Engineer: What surface of the target does this minibinder cover?

Analyst: The target is a Yarrowia protein containing a ribonucleases P/MRP subunit Pop8-like domain. The binder's first and third helices lie across several strands, a short hydrophobic helix and the loops around it. All structures and binding changes here are computed by a model, not measured.

Engineer: The target sequence is MHSKVVTQPEWSYFELELTTENNRSQGSLFDILTWNRTITAALSQLYGQVGEALHFDILQHFFAGKRQACIVRVPSDCRDKFQAAVAGFQGSLDSLGSGDLQCGILVVRVSNSMVGVCGPRRF

The starting binder is SLEEVKESKAALDEKGVEFFRLLNRLKATKDKKEAEAIKKEMEEVSKEIVGPYKIVEKEDPQFAEDFLNTLKFFLNQ

In silico complex, binder last:
């Protein structure tokens, strides 16, 4: 008997925001490549080359008010590793071509559903 | 059934992801033929959304509404 049973979520979805030292201006909107490099840097910073191989999909990127944001999904079994790396990230926008501006990543929302991180924020 | 709703929500999430990838490619391309092919693929994804959407809308109308508002938001970006 072939029945489709969805008992465990396949993906974990994240809404991430870029934070900057003293809440300074973030300039123009990142392209997807810049977000990819930033997230990879966060993974590498915590886990080295093993972190650089961790799969993630950047689904969208936009301004959430003054801060840049992106929607990302990872395999559910990588959720905790991913969250620890991005939440603990400390870098500078000079690695992204902006000079001496310190930056980090805020994990705004985590959900097993895309809608849970893309829908209206219910705060 | 509960399993049918869970499967339909997962289908909506996957179709939403497909839609966003196509939308990102559409915004990036300068090739008119590629743009038309991408639009056709987005039309097919939209058709595939209807069935799961109606199942979810019946049992969890807030999720269905949030799904549509999400698509509308990123289409207007």
């Amino acid at each position: 008997m072939h029945s489709k049973v969805v008992t465990q979520p396949e993906w974990s979805y994240f809404e991430l925001e870029l934070t900057t030292e003293n809440n300074r201006s973030q300039g123009s909107l990142f392209d997807i490549l810049t977000w990819n490099r930033t997230i990879t840097a966060a993974l590498s910073q915590l886990y080295g080359q093993v972190g650089e191989a961790l799969h993630f999909d950047i689904l969208q990127h936009f301004f959430a008010g003054k801060r840049q944001a992106c929607i990302v999904r990872v395999p559910s079994d990588c959720r905790d590793k991913f969250q620890a790396a991005v939440a603990g990230f400390q870098g500078s926008l000079d690695s992204l071509g902006s000079g001496d501006l310190q930056c980090g990543i805020l994990v705004v929302r985590v959900s097993n559903s895309m809608v849970g991180v893309c829908g209206p924020r219910r705060f | 059934s509960l399993e049918e709703v869970k499967e339909s929500k997962a289908a909506l999430d996957e179709k939403g992801v497909e839609f966003f990838r196509l939308l990102n490619r559409l915004k990036a391309t300068k090739d008119k033929k590629e743009a038309e092919a991408i639009k056709k693929e987005m039309e097919e994804v939209s058709k595939e959304i209807v069935g799961p959407y109606k199942i979810v809308e019946k049992e969890d109308p807030q999720f269905a509404e949030d799904f549509l508002n999400t698509l509308k938001f990123f289409l207007n970006q």

Each variant comes from the parent, the best design so far. What happens with E7R, F20Y and F63L?

Analyst: That variant ranks far worse, and the model cannot place it reliably. In the parent, Glu7 only grazes the target's Val5, Phe20 rests against its Gln60 and Met114, and Phe63 covers its Val115. Adding a hydroxyl to one ring and removing the other may disturb these contacts, but the effects can't be separated.

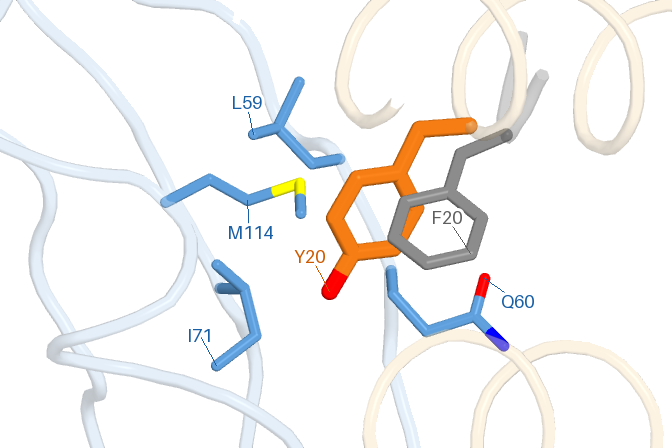
F20Y near target Leu59, Gln60, Ile71 and Met114, with the old side chain gray, the new one orange and target residues blue. These views use one predicted model apiece and draw its polar contacts as dashes; the discussion ignores those that don't recur across predictions.

Engineer: What about G16L, in the first helix?

Analyst: It is predicted to strengthen binding and becomes the parent. Glycine hardly reaches the target's Met114, whereas leucine settles against it, and the binder's Asp13 gains a hydrogen bond to the backbone of target Val115. Binder Glu14 loses its hydrogen bond to target Trp11, but a better covered methionine and a more helix-friendly residue probably outweigh that.

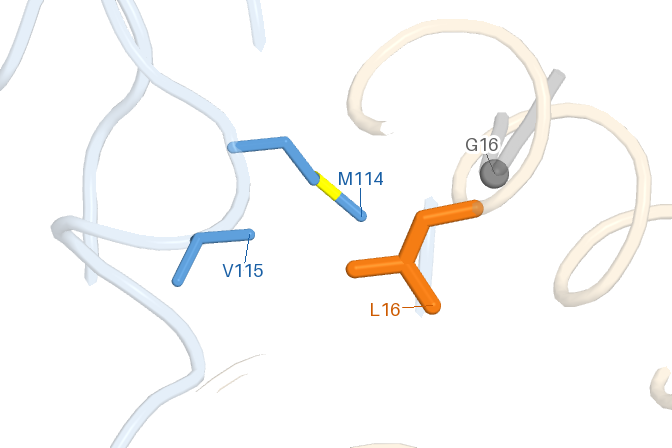
G16L beside target Met114 and Val115.

Engineer: And L16Q at the same position?

Analyst: That is expected to be a much weaker binder. Glutamine still meets the target's Met114, but the binder's Asp13 loses hydrogen bonds to target Ser113 and Val115. A polar amide seems a poor partner for methionine, and may unsettle the neighboring turn.

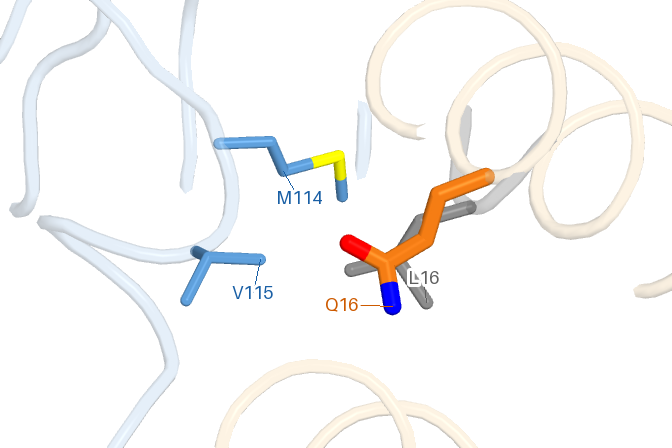
L16Q beside target Met114 and Val115.

Engineer: How does T70I fare, in the third helix?

Analyst: It ranks about the same, so the parent keeps Thr70. Threonine hydrogen-bonds to the backbone of target Cys118. Isoleucine gives that up for broader nonpolar contact with target Val115, Cys118 and Gly119, apparently an even trade.

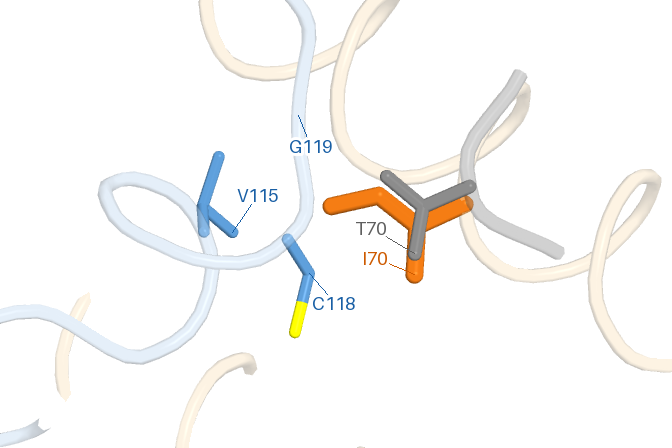
T70I with target Val115, Cys118 and Gly119.

Engineer: What do L16M, V17S and F73W do together?

Analyst: They are predicted to weaken binding sharply. Met16 still touches target Met114, and Trp73 reaches more of the target than Phe73 does. Ser17 forms hydrogen bonds to target Tyr13 and Arg73 but lacks valine's contact with target Leu59, and the binder's Glu14 loses its salt bridge to Arg73. Those losses may matter, though no substitution is isolated.

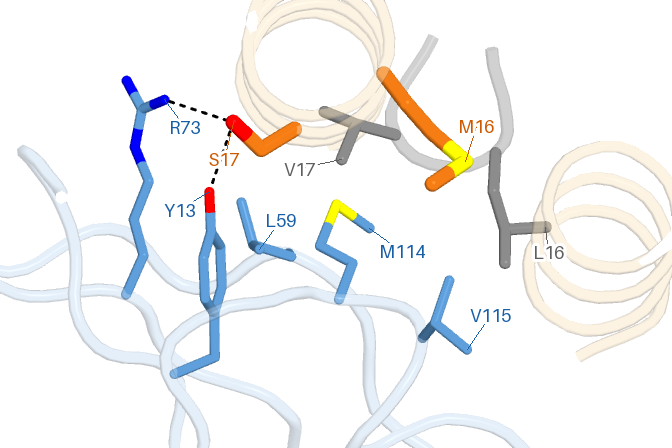
V17S and L16M among target Tyr13, Leu59, Arg73, Met114 and Val115.

Engineer: What about N24H?

Analyst: It ranks far worse. The binder's Asn24 hydrogen-bonds to the target's Gln60 and to the backbone of its Leu59, while touching its Ile32. Histidine keeps only the Ile32 contact. The ring presumably cannot put its donor and acceptor where the small amide does.

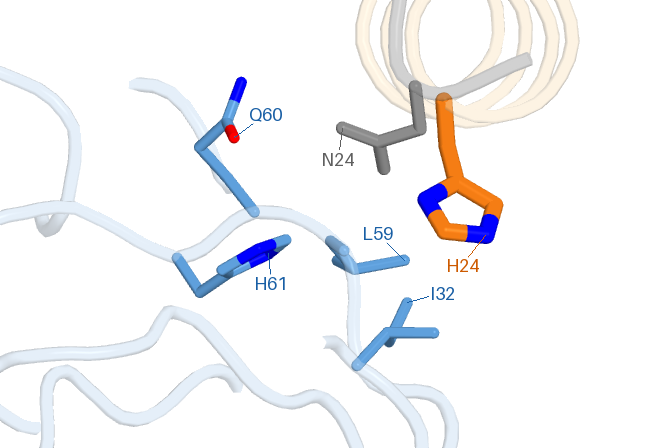
N24H near target Ile32, Leu59, Gln60 and His61.

Engineer: And E14D with L16I and F63Y?

Analyst: A much weaker binder is expected. Asp14 loses the salt bridge that glutamate makes with target Arg73, plausibly because it is shorter. Ile16 and Tyr63 keep their target partners, Met114 and Val115, but the binder's Asp13 loses hydrogen bonds. Any of the three could contribute.

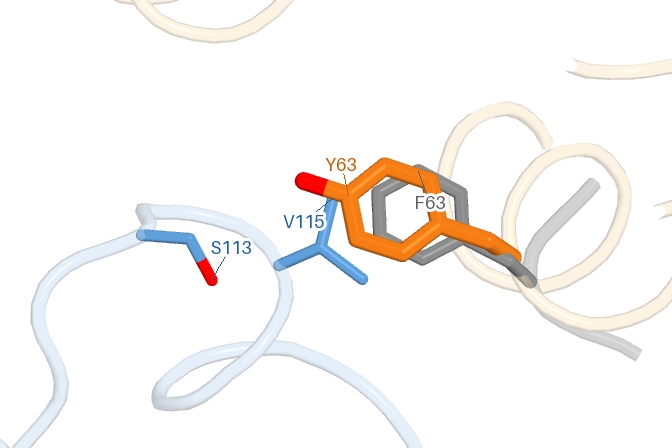
F63Y beside target Ser113 and Val115.

Engineer: How does L23Y compare?

Analyst: It is predicted to weaken binding greatly. Both leucine and tyrosine merely brush the target's Gln60. However, binder Phe20 loses contact with target Leu59 and Gln60, and binder Val17 with target Met114, suggesting that the bulky ring shifts how the first helix sits.

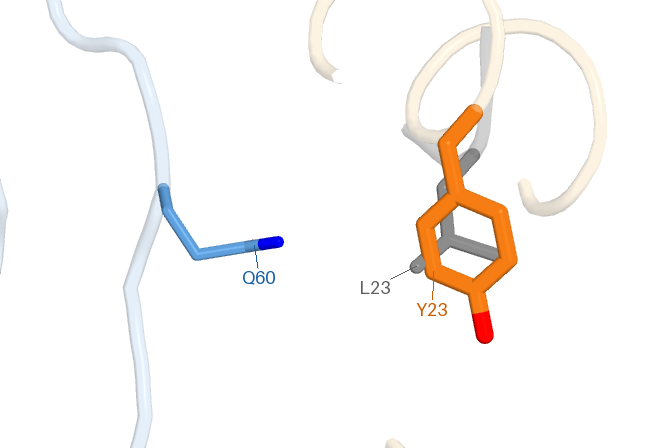
L23Y near target Gln60.

Engineer: What comes of E14Y, V17A and F74T?

Analyst: They rank far worse, with no dependable docked arrangement. In the parent, Glu14 pairs with target Arg73, Val17 fits among target Leu59, Arg73 and Met114, and Phe74 lies against target Gln60 and Phe62. Removing a charge and shrinking two hydrophobic side chains probably strips away too much.

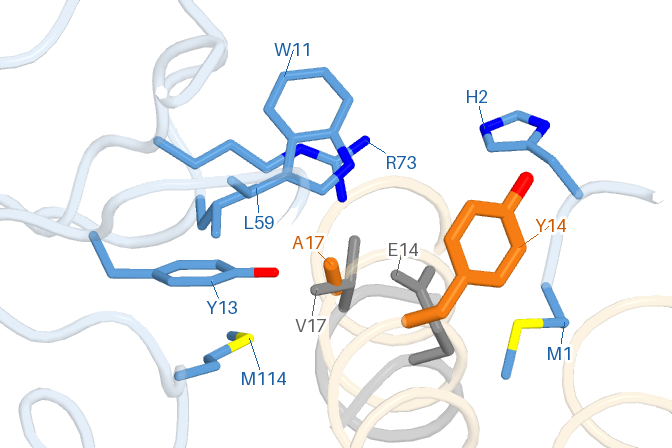
V17A and E14Y near target Trp11, Tyr13, Leu59, Arg73 and Met114.

Engineer: And E14D, L23A and D66L?

Analyst: This is expected to be a far weaker binder, and its position on the target is uncertain. The parent's Asp66 touches target Pro120 and forms a salt bridge with target Arg122, which leucine cannot do. The pairing with target Arg73 is also at risk, while Leu23 has little direct contact to lose.

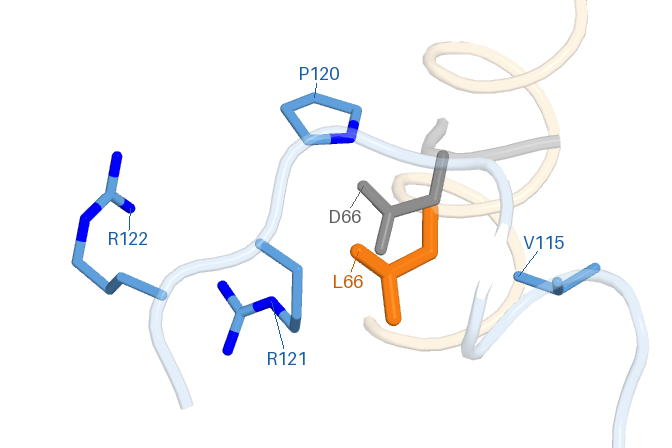
D66L near target Val115, Pro120, Arg121 and Arg122.

Engineer: What about F20P, R21L and F63Q?

Analyst: The combination ranks far worse and yields no trustworthy complex. The parent's Phe20 spans target Leu59, Gln60, Met114 and Cys118, and proline there could break the helix. Leucine cannot replace Arg21's salt bridge with target Asp57, and Gln63 offers a polar group to target Val115. Each is a plausible cause.

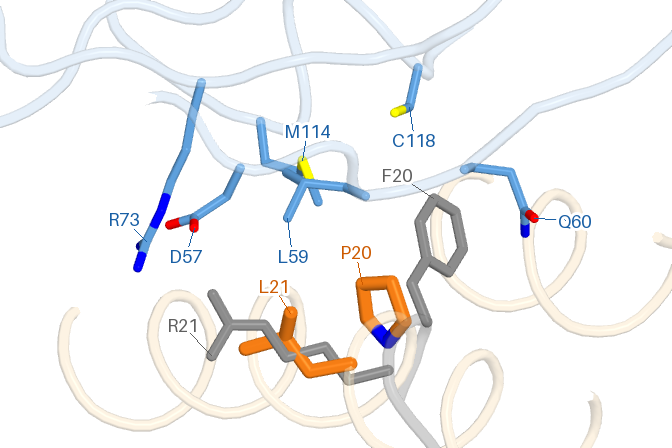
F20P and R21L near target Asp57, Leu59, Gln60, Arg73, Met114 and Cys118.

Engineer: What does V56I do, in the second helix?

Analyst: It ranks worse. Neither valine nor isoleucine makes lasting contact with the target, so the contacts don't explain the drop.

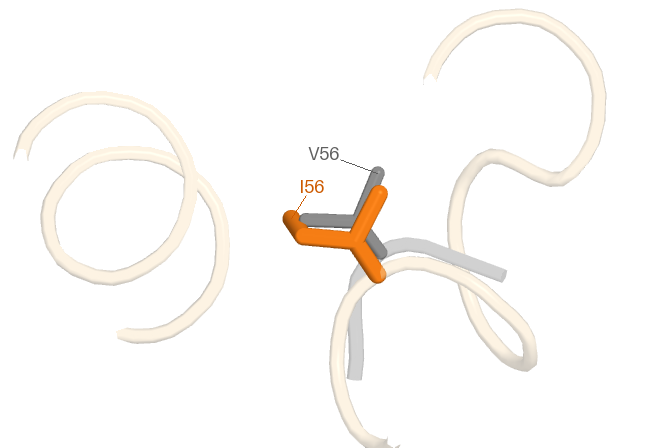
V56I, with no target residue close enough to be drawn.

Engineer: And F63E, T70R and Q77L?

Analyst: They are predicted to weaken binding severely, leaving the docking unresolved. In the parent, Phe63 and Thr70 meet target Val115 and Cys118, and the terminal Gln77 just skims target Phe62. Charges against that nonpolar patch are probably costly, though the substitutions can't be judged individually.

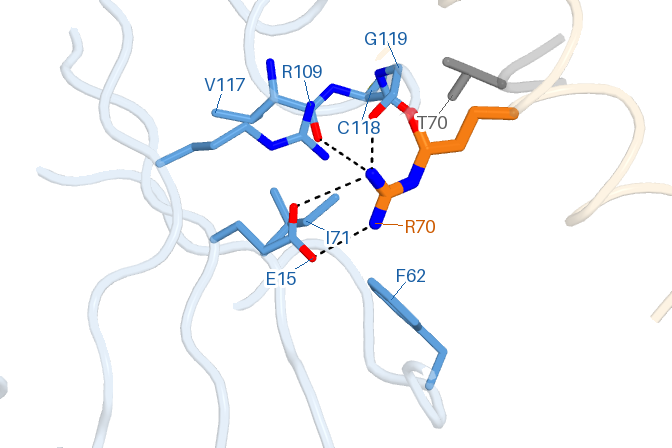
T70R near target Phe62, Ile71, Val117, Cys118 and Gly119.

Engineer: How about E14I, L23F and F63Y?

Analyst: That variant ranks far worse, and the model finds no convincing placement. Isoleucine cannot pair with target Arg73, Phe23 adds bulk near target Gln60, and Tyr63 brings a hydroxyl toward target Val115. Which matters most is unclear.

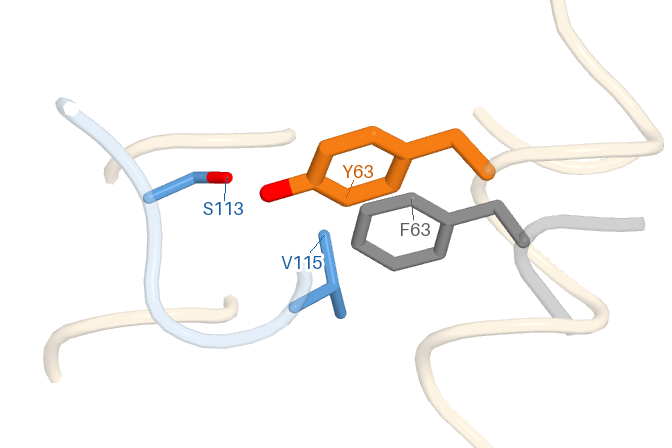
F63Y next to target Ser113 and Val115.

Engineer: What happens with Q62W?

Analyst: It is expected to be a weaker binder. Tryptophan lies against target Arg122, which glutamine scarcely reaches, but the binder's Phe73 loses contact with the target's Phe62. A gain at one end of the helix may cost fit at the other.

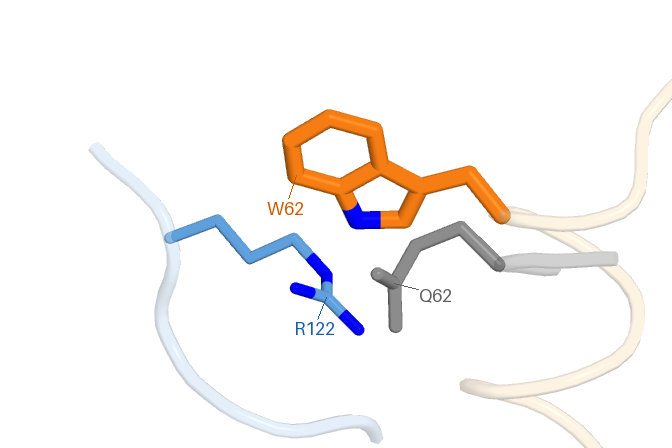
Q62W beside target Arg122.

Engineer: And F20M?

Analyst: It ranks better and becomes the parent, with Leu16 retained. Methionine keeps the contact with target Gln60 but gives up phenylalanine's contacts with Leu59, Met114 and Cys118, while the binder's Phe74 now reaches Cys118. A flexible side chain might let the helices settle differently, but the contacts don't clearly explain the gain.

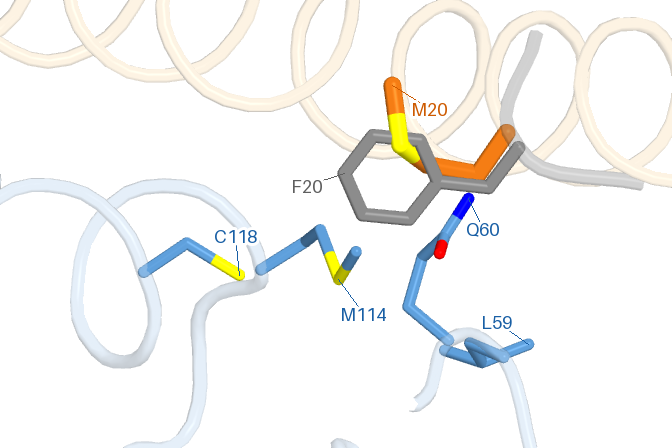
F20M among target Leu59, Gln60, Met114 and Cys118.

Engineer: What about N69Y, in the third helix?

Analyst: Predicted binding is essentially unchanged, so the parent keeps Asn69. Asparagine has no consistent partner, whereas tyrosine lies over target Gly119 and Pro120, and binder Asp66 pairs with target Arg122. Binder Val17 loses touch with target Met114, which may offset those gains.

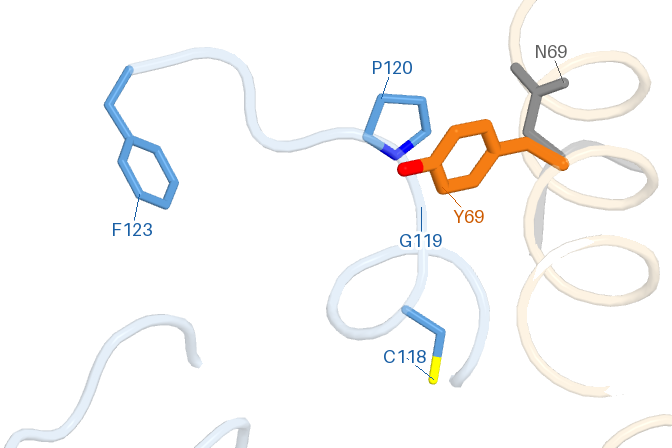
N69Y near target Cys118, Gly119, Pro120 and Phe123.

Engineer: How does F63M fare?

Analyst: It ranks far worse. Phenylalanine sits firmly against target Val115, while methionine makes only glancing contact, and the binder's Asp13 loses its hydrogen bonds to target Ser113 and Val115. Hydrophobicity alone seems insufficient here, and the ring's shape may help hold this region in place.

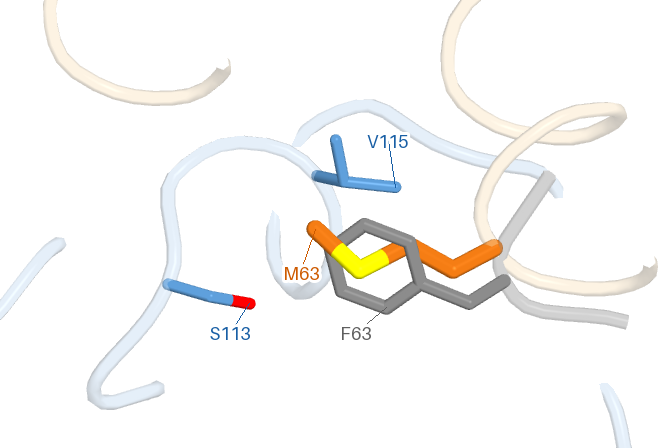
F63M beside target Ser113 and Val115.

Engineer: And M20F, N69Y and T70I together?

Analyst: They are predicted to strengthen binding, and all three are kept. Phe20 regains target Leu59, Met114 and Cys118, Tyr69 covers target Gly119 and Pro120, and Ile70 trades a backbone hydrogen bond for contact across target Val115, Cys118 and Gly119. Binder Asp66 also pairs with target Arg122. Tyr69 and Ile70 are each neutral alone, in different parents, so the benefit seems to depend on the combination.

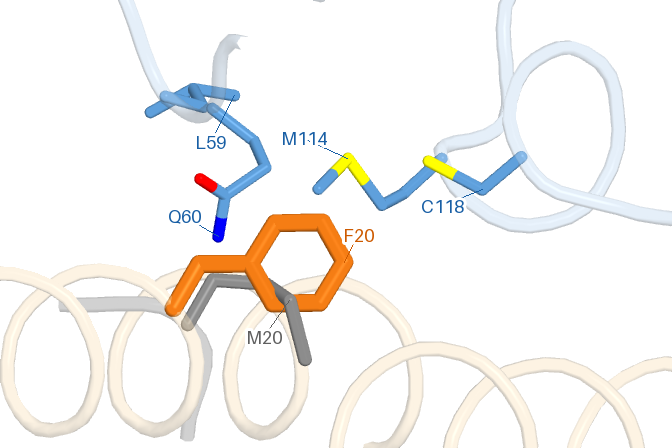
M20F among target Leu59, Gln60, Met114 and Cys118.

Engineer: Which design is best overall?

Analyst: That last variant, which differs from the start by G16L, N69Y and T70I. It ranks far better than the starting binder and has a confidently predicted interface.

Its sequence is SLEEVKESKAALDEKLVEFFRLLNRLKATKDKKEAEAIKKEMEEVSKEIVGPYKIVEKEDPQFAEDFLYILKFFLNQ

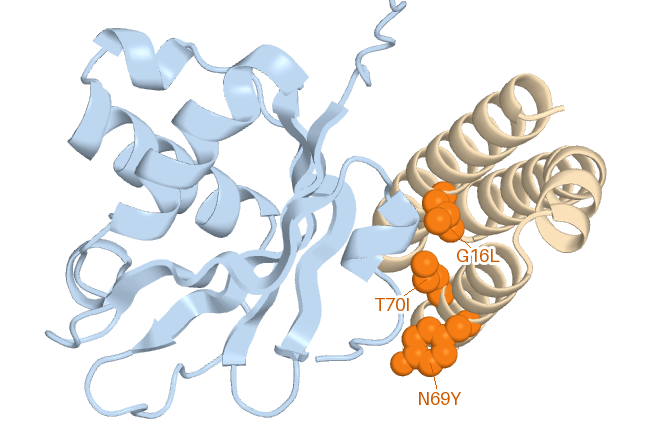
The whole final complex, with the target pale blue, the binder pale orange and side chains that differ from the start as orange spheres.

Engineer: So what does this target want from a binder?

Analyst: The predictions favor nonpolar cover for the target's short helix and the loop after it: binder Leu16 against Met114, Phe63 against Val115, and Tyr69 with Ile70 over Cys118 to Pro120. Position 20 accepts phenylalanine or methionine, depending on context, and binder Val17 and Phe74 extend the cover onto the strands.

They also favor keeping binder Asn24 hydrogen-bonded to target Leu59 and Gln60, and binder Asp13 to target Ser113 through Val115. The binder's Glu14, Arg21 and Asp66 pair with target Arg73, Asp57 and Arg122 respectively, though none is varied alone.

The modelled results argue against glutamine at binder position 16, histidine at 24, replacing Phe63, and large rings at 23 or 62. Extra contact at one site is worth little if it loosens the rest.